# Nanobody substitutions at an aspartate-centered site on ammonia monooxygenase

An aspartate, flanked in sequence by a cysteine and a glycine, was the most distinctive residue of the site studied on this bacterial ammonia monooxygenase sequence. The binder was a 114-residue nanobody. All structures and outcomes here are model predictions, plausible but untested by experiment.

Target sequence: MARAKKAKDGYGRAYVRVDCPGCDGPHMLPVHGESRPNWAFNGYYERPTLSPSILVTYNGKDADTPEGCPSVCHSFVTDGRIQFLDDCTHALRGQTVDLPEIEEHSDEA

Starting nanobody: DVQLQESGGGLVQAGGSLRLSCAASGSDISRYMVGWWRQAPGKEREFVARIGLRGSIFLADSVKGRFTISIDSAENTLALQMNRLKPEDTAVYYCFAFGDRLYWGQGTQVTVSS

Modelled complex:
């Protein structure tokens, strides 16, 4: 079962989605190389590795998308697991857990 | 794709209550992180409340104890119960659903008179 999926925005730009158990919401990571930040993805949807680290912060001024986390979610995704750094503000800070499985069917009808 | 339509806005006196609804169609709302943002004229959008993918609830500090967020799975709707309303709550309220994309409704106006 996959723990990451490919997604595209309305301009066809490629993203990798993982579902963060700390934030209880999606992290959408650009992999298209045209903007900062940009991630390298190992291509293994069942056991994703993404680099560099993922830092998500709530910032109301830039909020065209809702934040997946209350304040700070800072993590590494390696081999299908997510390691939360100690600066996370959610309950999983400092822990490493498996990424949740993502349903393979598209939500786009 | 999911389509979202808000309703329930209106004019209310300070201290009053309103209940907003967001009807989802085209997809099951429970597949998304869902919630509410608001925007007052001349101000940036402000997060209000959300329900996460596994049901965790998060409310902005400014509305804790006054607002309640819920999903009605049978009706495929998201609700925001707003109590003890203040003039500062005056805004257009938008529901959102976040999955592979972010989807927004068209908004509903809430006006709180003093």
């Amino acid at each position: 079962m996959a723990r990451a999926k490919k997604a595209k925005d309305g301009y066809g730009r490629a993203y990798v989605r993982v579902d963060c158990p700390g934030c209880d919401g999606p992290h959408m990571l650009p992999v298209h190389g045209e903007s900062r930040p940009n991630w390298a993805f190992n291509g293994y949807y069942e056991r994703p590795t993404l680099s560099p680290s993922i830092l998500v912060t709530y910032n109301g001024k830039d909020a065209d998308t809702p934040e997946g986390c209350p304040s700070v979610c800072h993590s590494f995704v390696t081999d299908g697991r997510i390691q939360f750094l100690d600066d996370c503000t959610h309950a999983l800070r400092g822990q490493t857990v498996d990424l949740p499985e993502i349903e393979e069917h598209s939500d786009e009808a | 794709d999911v389509q979202l339509q808000e309703s329930g806005g209106g004019l209310v006196q300070a201290g009053g209550s309103l209940r907003l609804s967001c009807a989802a169609s085209g997809s099951d709302i429970s597949r998304y992180m869902v919630g509410w943002w608001r925007q007052a004229p001349g101000k940036e959008r402000e997060f209000v409340a959300r329900i996460g993918l596994r049901g965790s609830i998060f409310l902005a500090d400014s509305v804790k104890g006054r607002f309640t967020i819920s999903i009605d799975s049978a009706e495929n709707t998201l609700a925001l119960q707003m109590n003890r309303l203040k003039p500062e709550d005056t805004a257009v309220y938008y529901c959102f659903a976040f999955g592979d994309r972010l989807y927004w409704g068209q908004g509903t106006q809430v006006t709180v008179s003093s």

Numbering is sequential along each chain and follows no antibody scheme. At the start, binder CDR2 residues L53 to S56 hydrogen-bonded to that aspartate, target D24. In CDR3, binder F98 rested against target P26 and M28, and binder D100 formed salt bridges with target K5 and R17. Each design was made from, and compared with, the best one so far, called the parent sequence. Substitutions always refer to the binder.

## 1. F58->Y

F58->Y in CDR2 was predicted to be harmless, ranking about level with the parent sequence. The phenylalanine had no stable contact, and the tyrosine only grazed target G68, so the added hydroxyl apparently found little to do. The substitution was not kept.

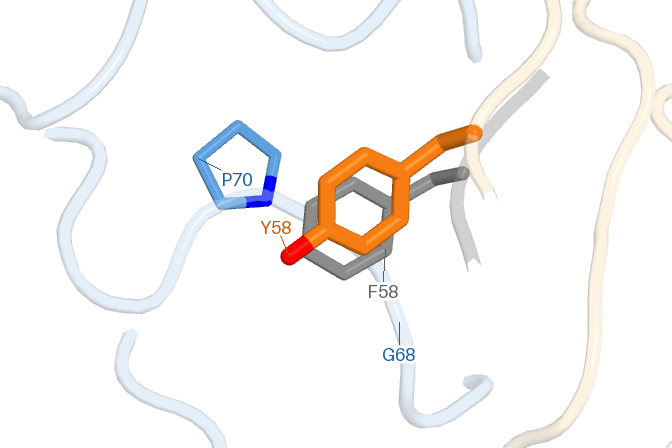
F58->Y beside target G68 and P70, with the old side chain gray, the new one orange and target residues blue. Throughout, dashed lines are the polar contacts of just the one model drawn; only those that persist from model to model count as bonds in the text.

## 2. M33->S + D100->F

With M33->S in CDR1 and D100->F in CDR3, predicted affinity decreased sharply. Binder M33 had lain against target P26, and binder D100 had paired with target K5 and R17. The variant could not be placed reliably. Serine offers less nonpolar surface and phenylalanine cannot form salt bridges, so either loss could have been responsible.

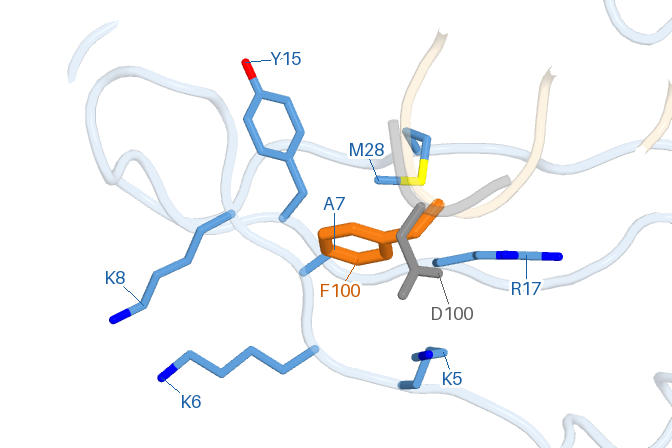
D100->F overlaid on the earlier pose, near target K5, A7 and R17.

## 3. G52->Y

G52->Y in CDR2 was computed to be strongly unfavorable. The glycine had sat at the edge of contact with target D24, and with tyrosine no dependable complex emerged. A large ring probably could not fit where this loop approached the target.

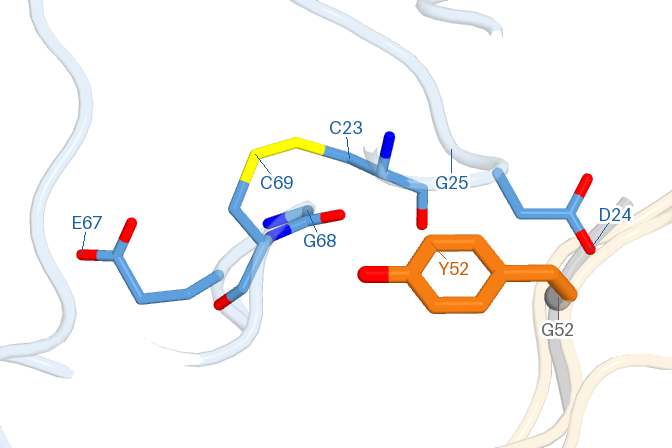
G52->Y superimposed on the earlier pose, with target C23, D24, G25 and E67.

## 4. F98->W

The design carrying F98->W in CDR3 ranked lower. Tryptophan kept the contact with target P26 but exchanged M28 for T65 and P66. The binder framework gained contacts with target A63, E67 and G68, while binder M33 left target P26 and binder G99 lost its backbone hydrogen bond to target R17. The larger ring seemed to cost more than it added.

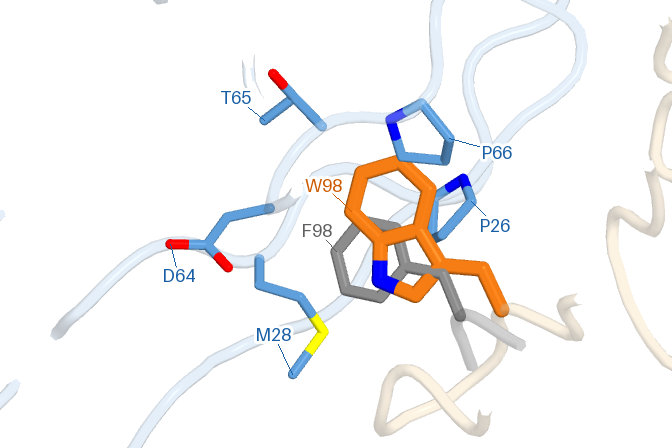
F98->W among target P26, M28, T65 and P66.

## 5. R54->Y + Y103->W

R54->Y in CDR2 and Y103->W in CDR3 together left predicted affinity essentially unchanged. Binder Y54 gave up the arginine's salt bridge to target D24 and its hydrogen bond to the P21 backbone, but kept its own backbone bond to D24 and lay against target D24 and P100. Binder W103 lost a marginal contact with target E108. The salt bridge thus appeared dispensable, and the parent sequence was retained.

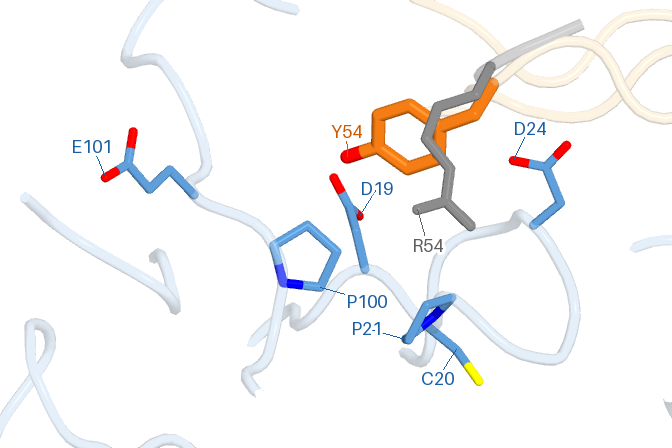
R54->Y near target P21, D24 and P100.

## 6. F98->I + G99->E

The CDR3 pair F98->I + G99->E was predicted to be very harmful. Binder F98 had covered target P26 and M28, and the binder G99 backbone had bonded to target R17. The model found no convincing arrangement for the variant. Losing the flat ring or the glycine's flexibility might each have disturbed the loop.

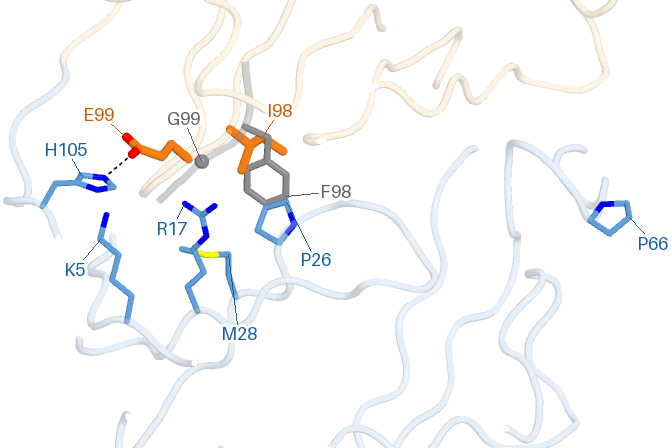
F98->I + G99->E with target R17, P26 and M28.

## 7. L53->V

L53->V in CDR2 ranked far lower. Leucine had spread across target D19, D24, G25 and P26 while its backbone hydrogen-bonded to D24. With valine, the binding mode became uncertain. Although still nonpolar, valine is shorter and branches next to the backbone, so it probably could not cover the same surface.

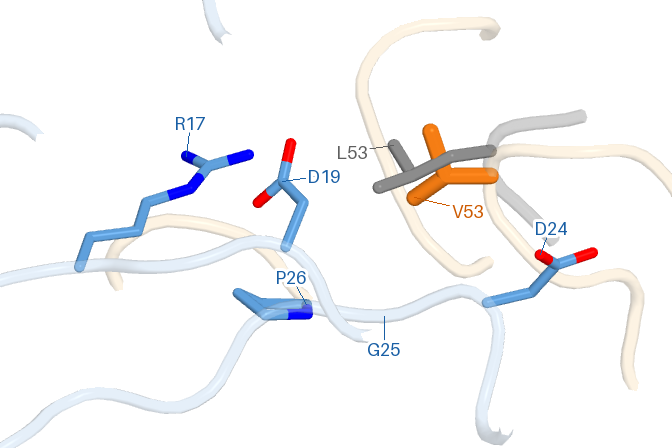
L53->V beside target D19, D24, G25 and P26.

## 8. G52->L + R54->S

Combining G52->L and R54->S in CDR2 caused a large decrease in predicted affinity. Both original residues had been near target D24, and the variant yielded no trustworthy complex. Since design 5 tolerated losing the arginine and design 3 did not tolerate losing the glycine, crowding at binder position 52 was the likelier cause.

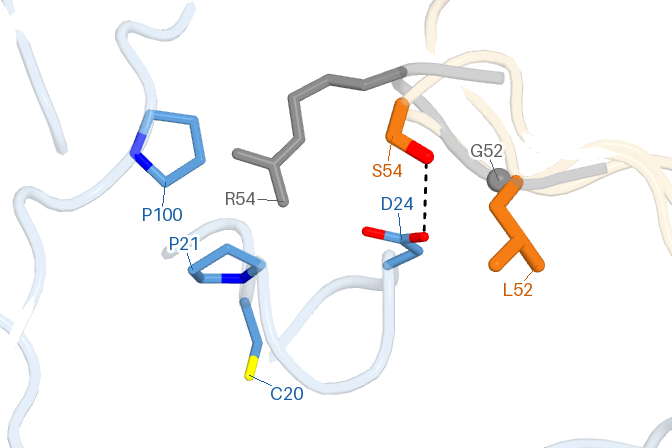
G52->L + R54->S near target C20, P21 and D24.

## 9. F58->Y + Y103->F

F58->Y in CDR2 with Y103->F in CDR3 was computed to be favorable, and this design became the parent sequence. The binder shifted on the target, and its Y58 now rested against target C69. Binder F103 had no persistent contact, whereas the tyrosine had brushed target E108. F58->Y alone had been neutral, so the gain may have come from Y103->F or from the combination.

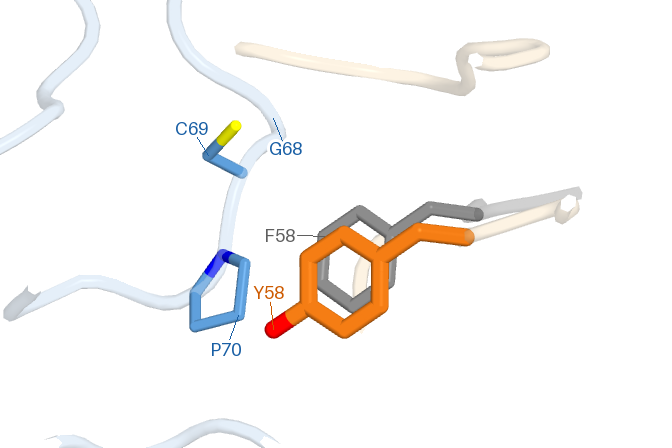
F58->Y next to target G68, C69 and P70.

## 10. M33->R + D100->I

The design with M33->R in CDR1 and D100->I in CDR3 ranked much lower. Binder M33 had contacted target P26, while binder D100 had salt-bridged target K5 and R17 and hydrogen-bonded to H105. No reliable placement remained. As in design 2, a nonpolar residue replaced an acid facing basic side chains, but position 33 again changed too, leaving the cause unresolved.

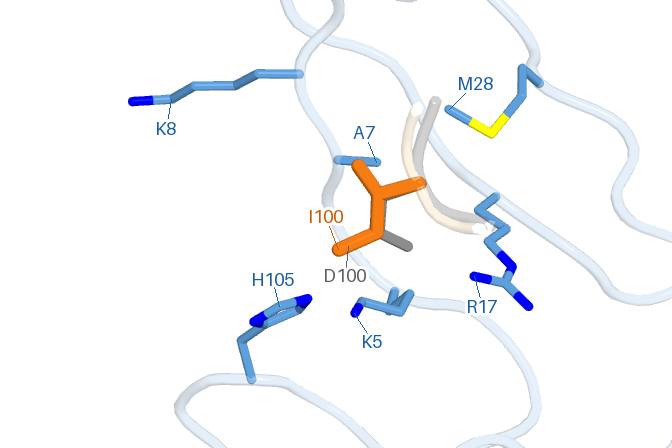
D100->I mapped onto the earlier pose, with target K5, R17 and H105.

## 11. G52->R

For G52->R, predicted affinity decreased steeply. The glycine had only skimmed target D24, and the arginine variant could not be positioned with confidence. A positive charge might seem suited to a nearby aspartate, but the result pointed to a lack of room, as with tyrosine.

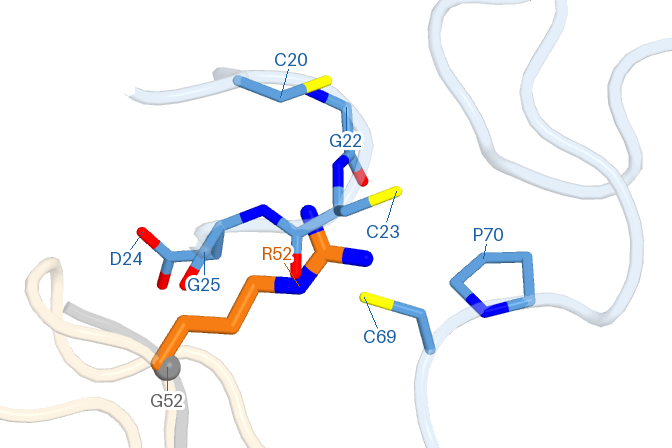
G52->R overlaid on the earlier pose, near target C23, D24 and C69.

## 12. F98->R

F98->R was predicted to be helpful and was carried forward. Arginine gave up target M28 but still lay against P26, and it added a salt bridge to target E67 and a hydrogen bond to the D64 backbone. Binder framework residue W37 gained contacts with target D62 and A63, and binder F47 formed a backbone hydrogen bond with target G60. A long chain with a positive tip plausibly suited a position between a proline and an acidic loop.

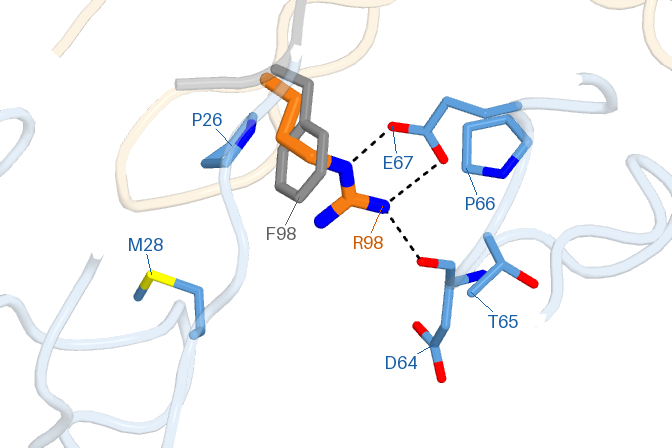
F98->R among target P26, M28, D64 and E67.

## 13. S30->R

S30->R in CDR1 made no appreciable difference to predicted affinity and was not adopted. Neither side chain held a lasting contact with the target, so the added charge presumably had no partner. Elsewhere, binder D100 gained contact with target K5, and binder R101 left target D9 and G10.

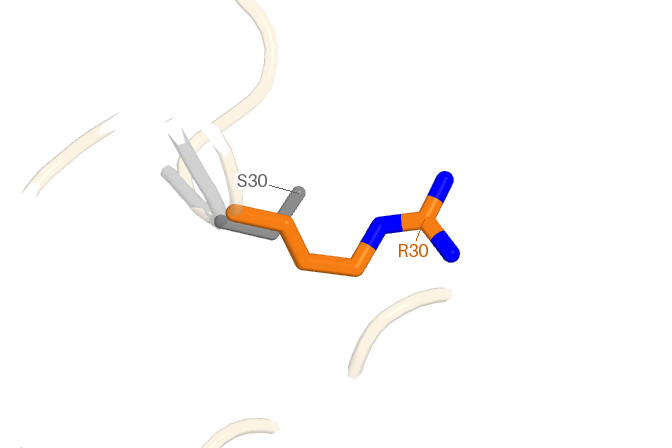
S30->R, with no target residue close enough to be drawn.

## 14. G52->T + F96->S

G52->T in CDR2 plus F96->S in CDR3 was computed to be highly unfavorable. Binder G52 had bordered target D24, and binder F96 had pressed against target P66 and E67. The modelled complex became unreliable. Threonine may have crowded CDR2, and serine removed an aromatic surface, but their effects could not be separated.

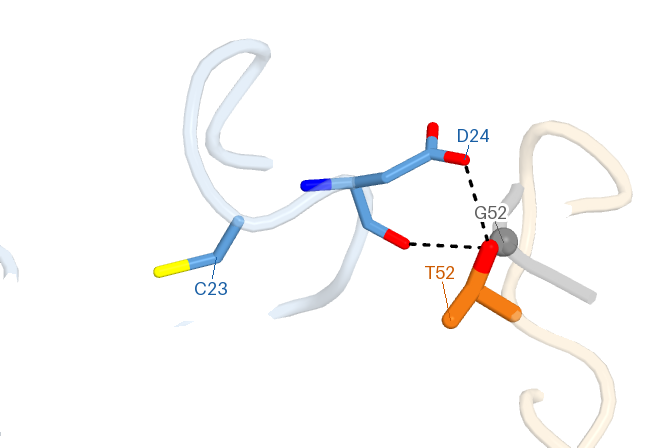
G52->T beside target C23 and D24.

## 15. S56->D

S56->D in CDR2 was predicted to be severely harmful. Serine had hydrogen-bonded to target D24 through both its backbone and its side chain, and the variant had no well-defined binding mode. Replacing a hydroxyl donor with a carboxylate probably broke the side-chain bond and set two negative charges against each other.

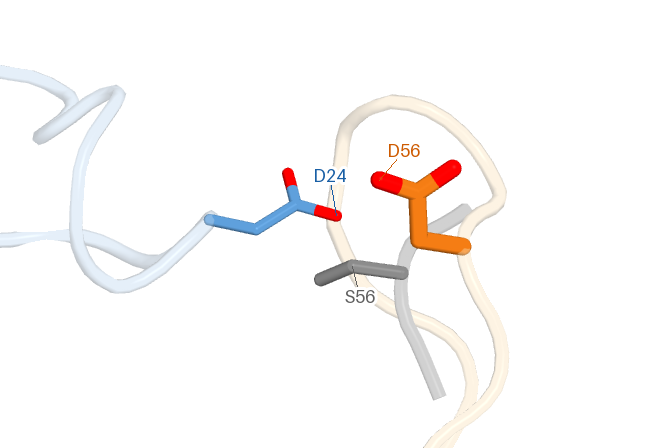
S56->D next to target D24.

## 16. R98->F + R101->E

With R98->F + R101->E in CDR3, the design ranked far lower. The binder shifted, and its F98 returned to target P26 and M28 without the E67 salt bridge, while binder W37 lost target D62 and A63. Binder R101 had rested against target D9 and G10, which glutamate scarcely reached. The reversion undid the substitution favored in design 12, and an acid near target D9 may have added to the loss.

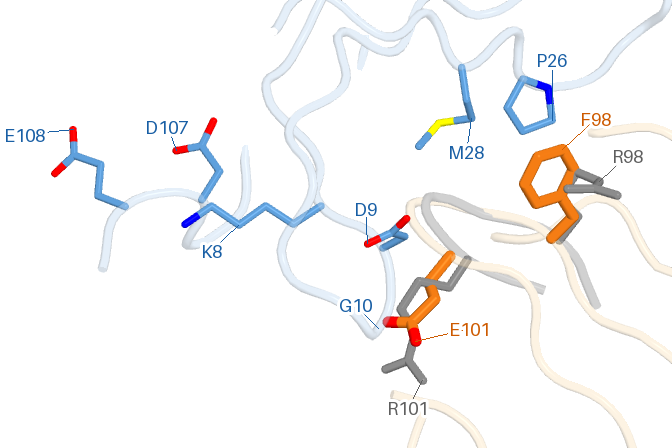
R98->F + R101->E with target D9, G10, P26 and M28.

## 17. G52->P + G55->F

After G52->P + G55->F in CDR2, predicted affinity decreased greatly. Binder G52 had lain near target D24, and the binder G55 backbone had hydrogen-bonded to it. The variant gave no credible complex. Glycine permits backbone angles that other residues resist, so either substitution could have distorted the loop.

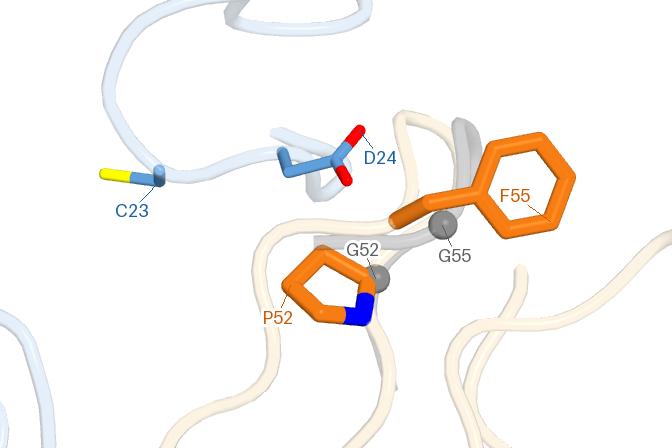
G52->P + G55->F superimposed on the earlier pose, near target C23 and D24.

## 18. S56->T

S56->T ranked higher and became the parent sequence. Threonine preserved the serine's backbone and side-chain hydrogen bonds to target D24, along with its close contact. The contacts therefore did not explain the gain, although the added methyl group may have steadied the hydroxyl or improved the fit.

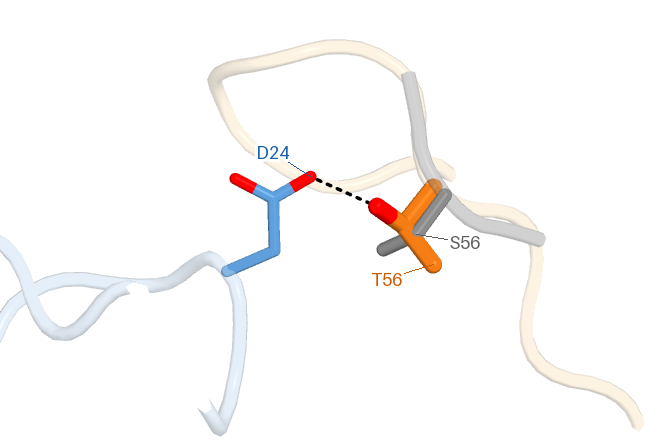
S56->T next to target D24.

## 19. G99->D + L102->F

The CDR3 pair G99->D + L102->F was computed to be unfavorable and was not kept. Binder D99, like the glycine, made only glancing contact with target R17 and P26, forming no salt bridge. Binder F102 retained the leucine's contacts with target D64 and P66 and added E67. These contacts did not account for the decline, and neither substitution was tested alone.

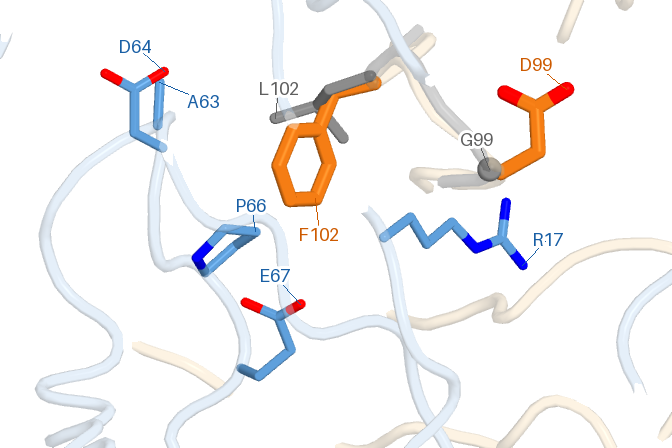
G99->D + L102->F near target R17, D64, P66 and E67.

## The best design and what the predictions favored

Design 18 was the best overall, carrying S56->T + F58->Y + F98->R + Y103->F. It ranked far higher than the starting nanobody, and its interface was predicted with confidence.

Final sequence: DVQLQESGGGLVQAGGSLRLSCAASGSDISRYMVGWWRQAPGKEREFVARIGLRGTIYLADSVKGRFTISIDSAENTLALQMNRLKPEDTAVYYCFARGDRLFWGQGTQVTVSS

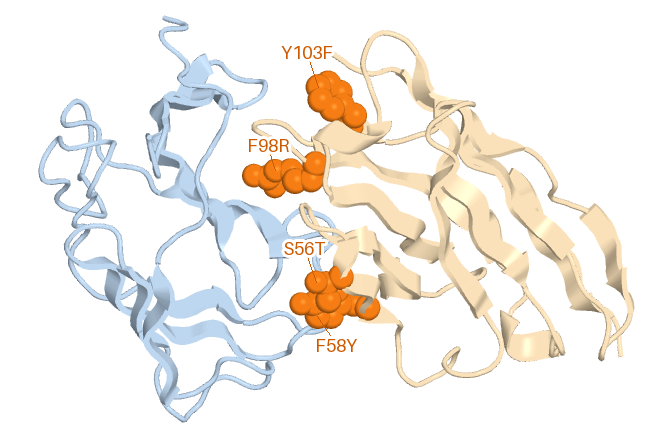
The final complex, with the target pale blue, the binder pale orange and the side chains that differ from the start as orange spheres.

The predictions favored a CDR2 loop wrapped around target D24, with backbone hydrogen bonds from binder positions 53 to 56. Leucine suited position 53, and a small hydroxyl residue, preferably threonine, suited position 56. Position 54 accepted tyrosine as well as arginine. Binder Y58 lay against target C23, C69 and P70 and hydrogen-bonded to the G22 backbone.

The target loop from G60 to P70 was met by binder M33, W37, F47, R50, F96, L102 and W104, most of them nonpolar or aromatic. Arginine was favored at binder position 98, although its salt bridge to target E67 was not seen in the final model, where only the P26 contact persisted. Binder D100 paired with target K5 and R17, and binder R101 lay against target D9 and G10. Both charges appeared worth keeping, though neither was changed alone.

The predictions argued against any side chain at binder position 52, valine at 53, an acid at 56 and tryptophan at 98. Overall, they favored a glycine-containing loop that donated hydrogen bonds to target D24, nonpolar cover around target P66, and charges complementary to the neighboring target residues.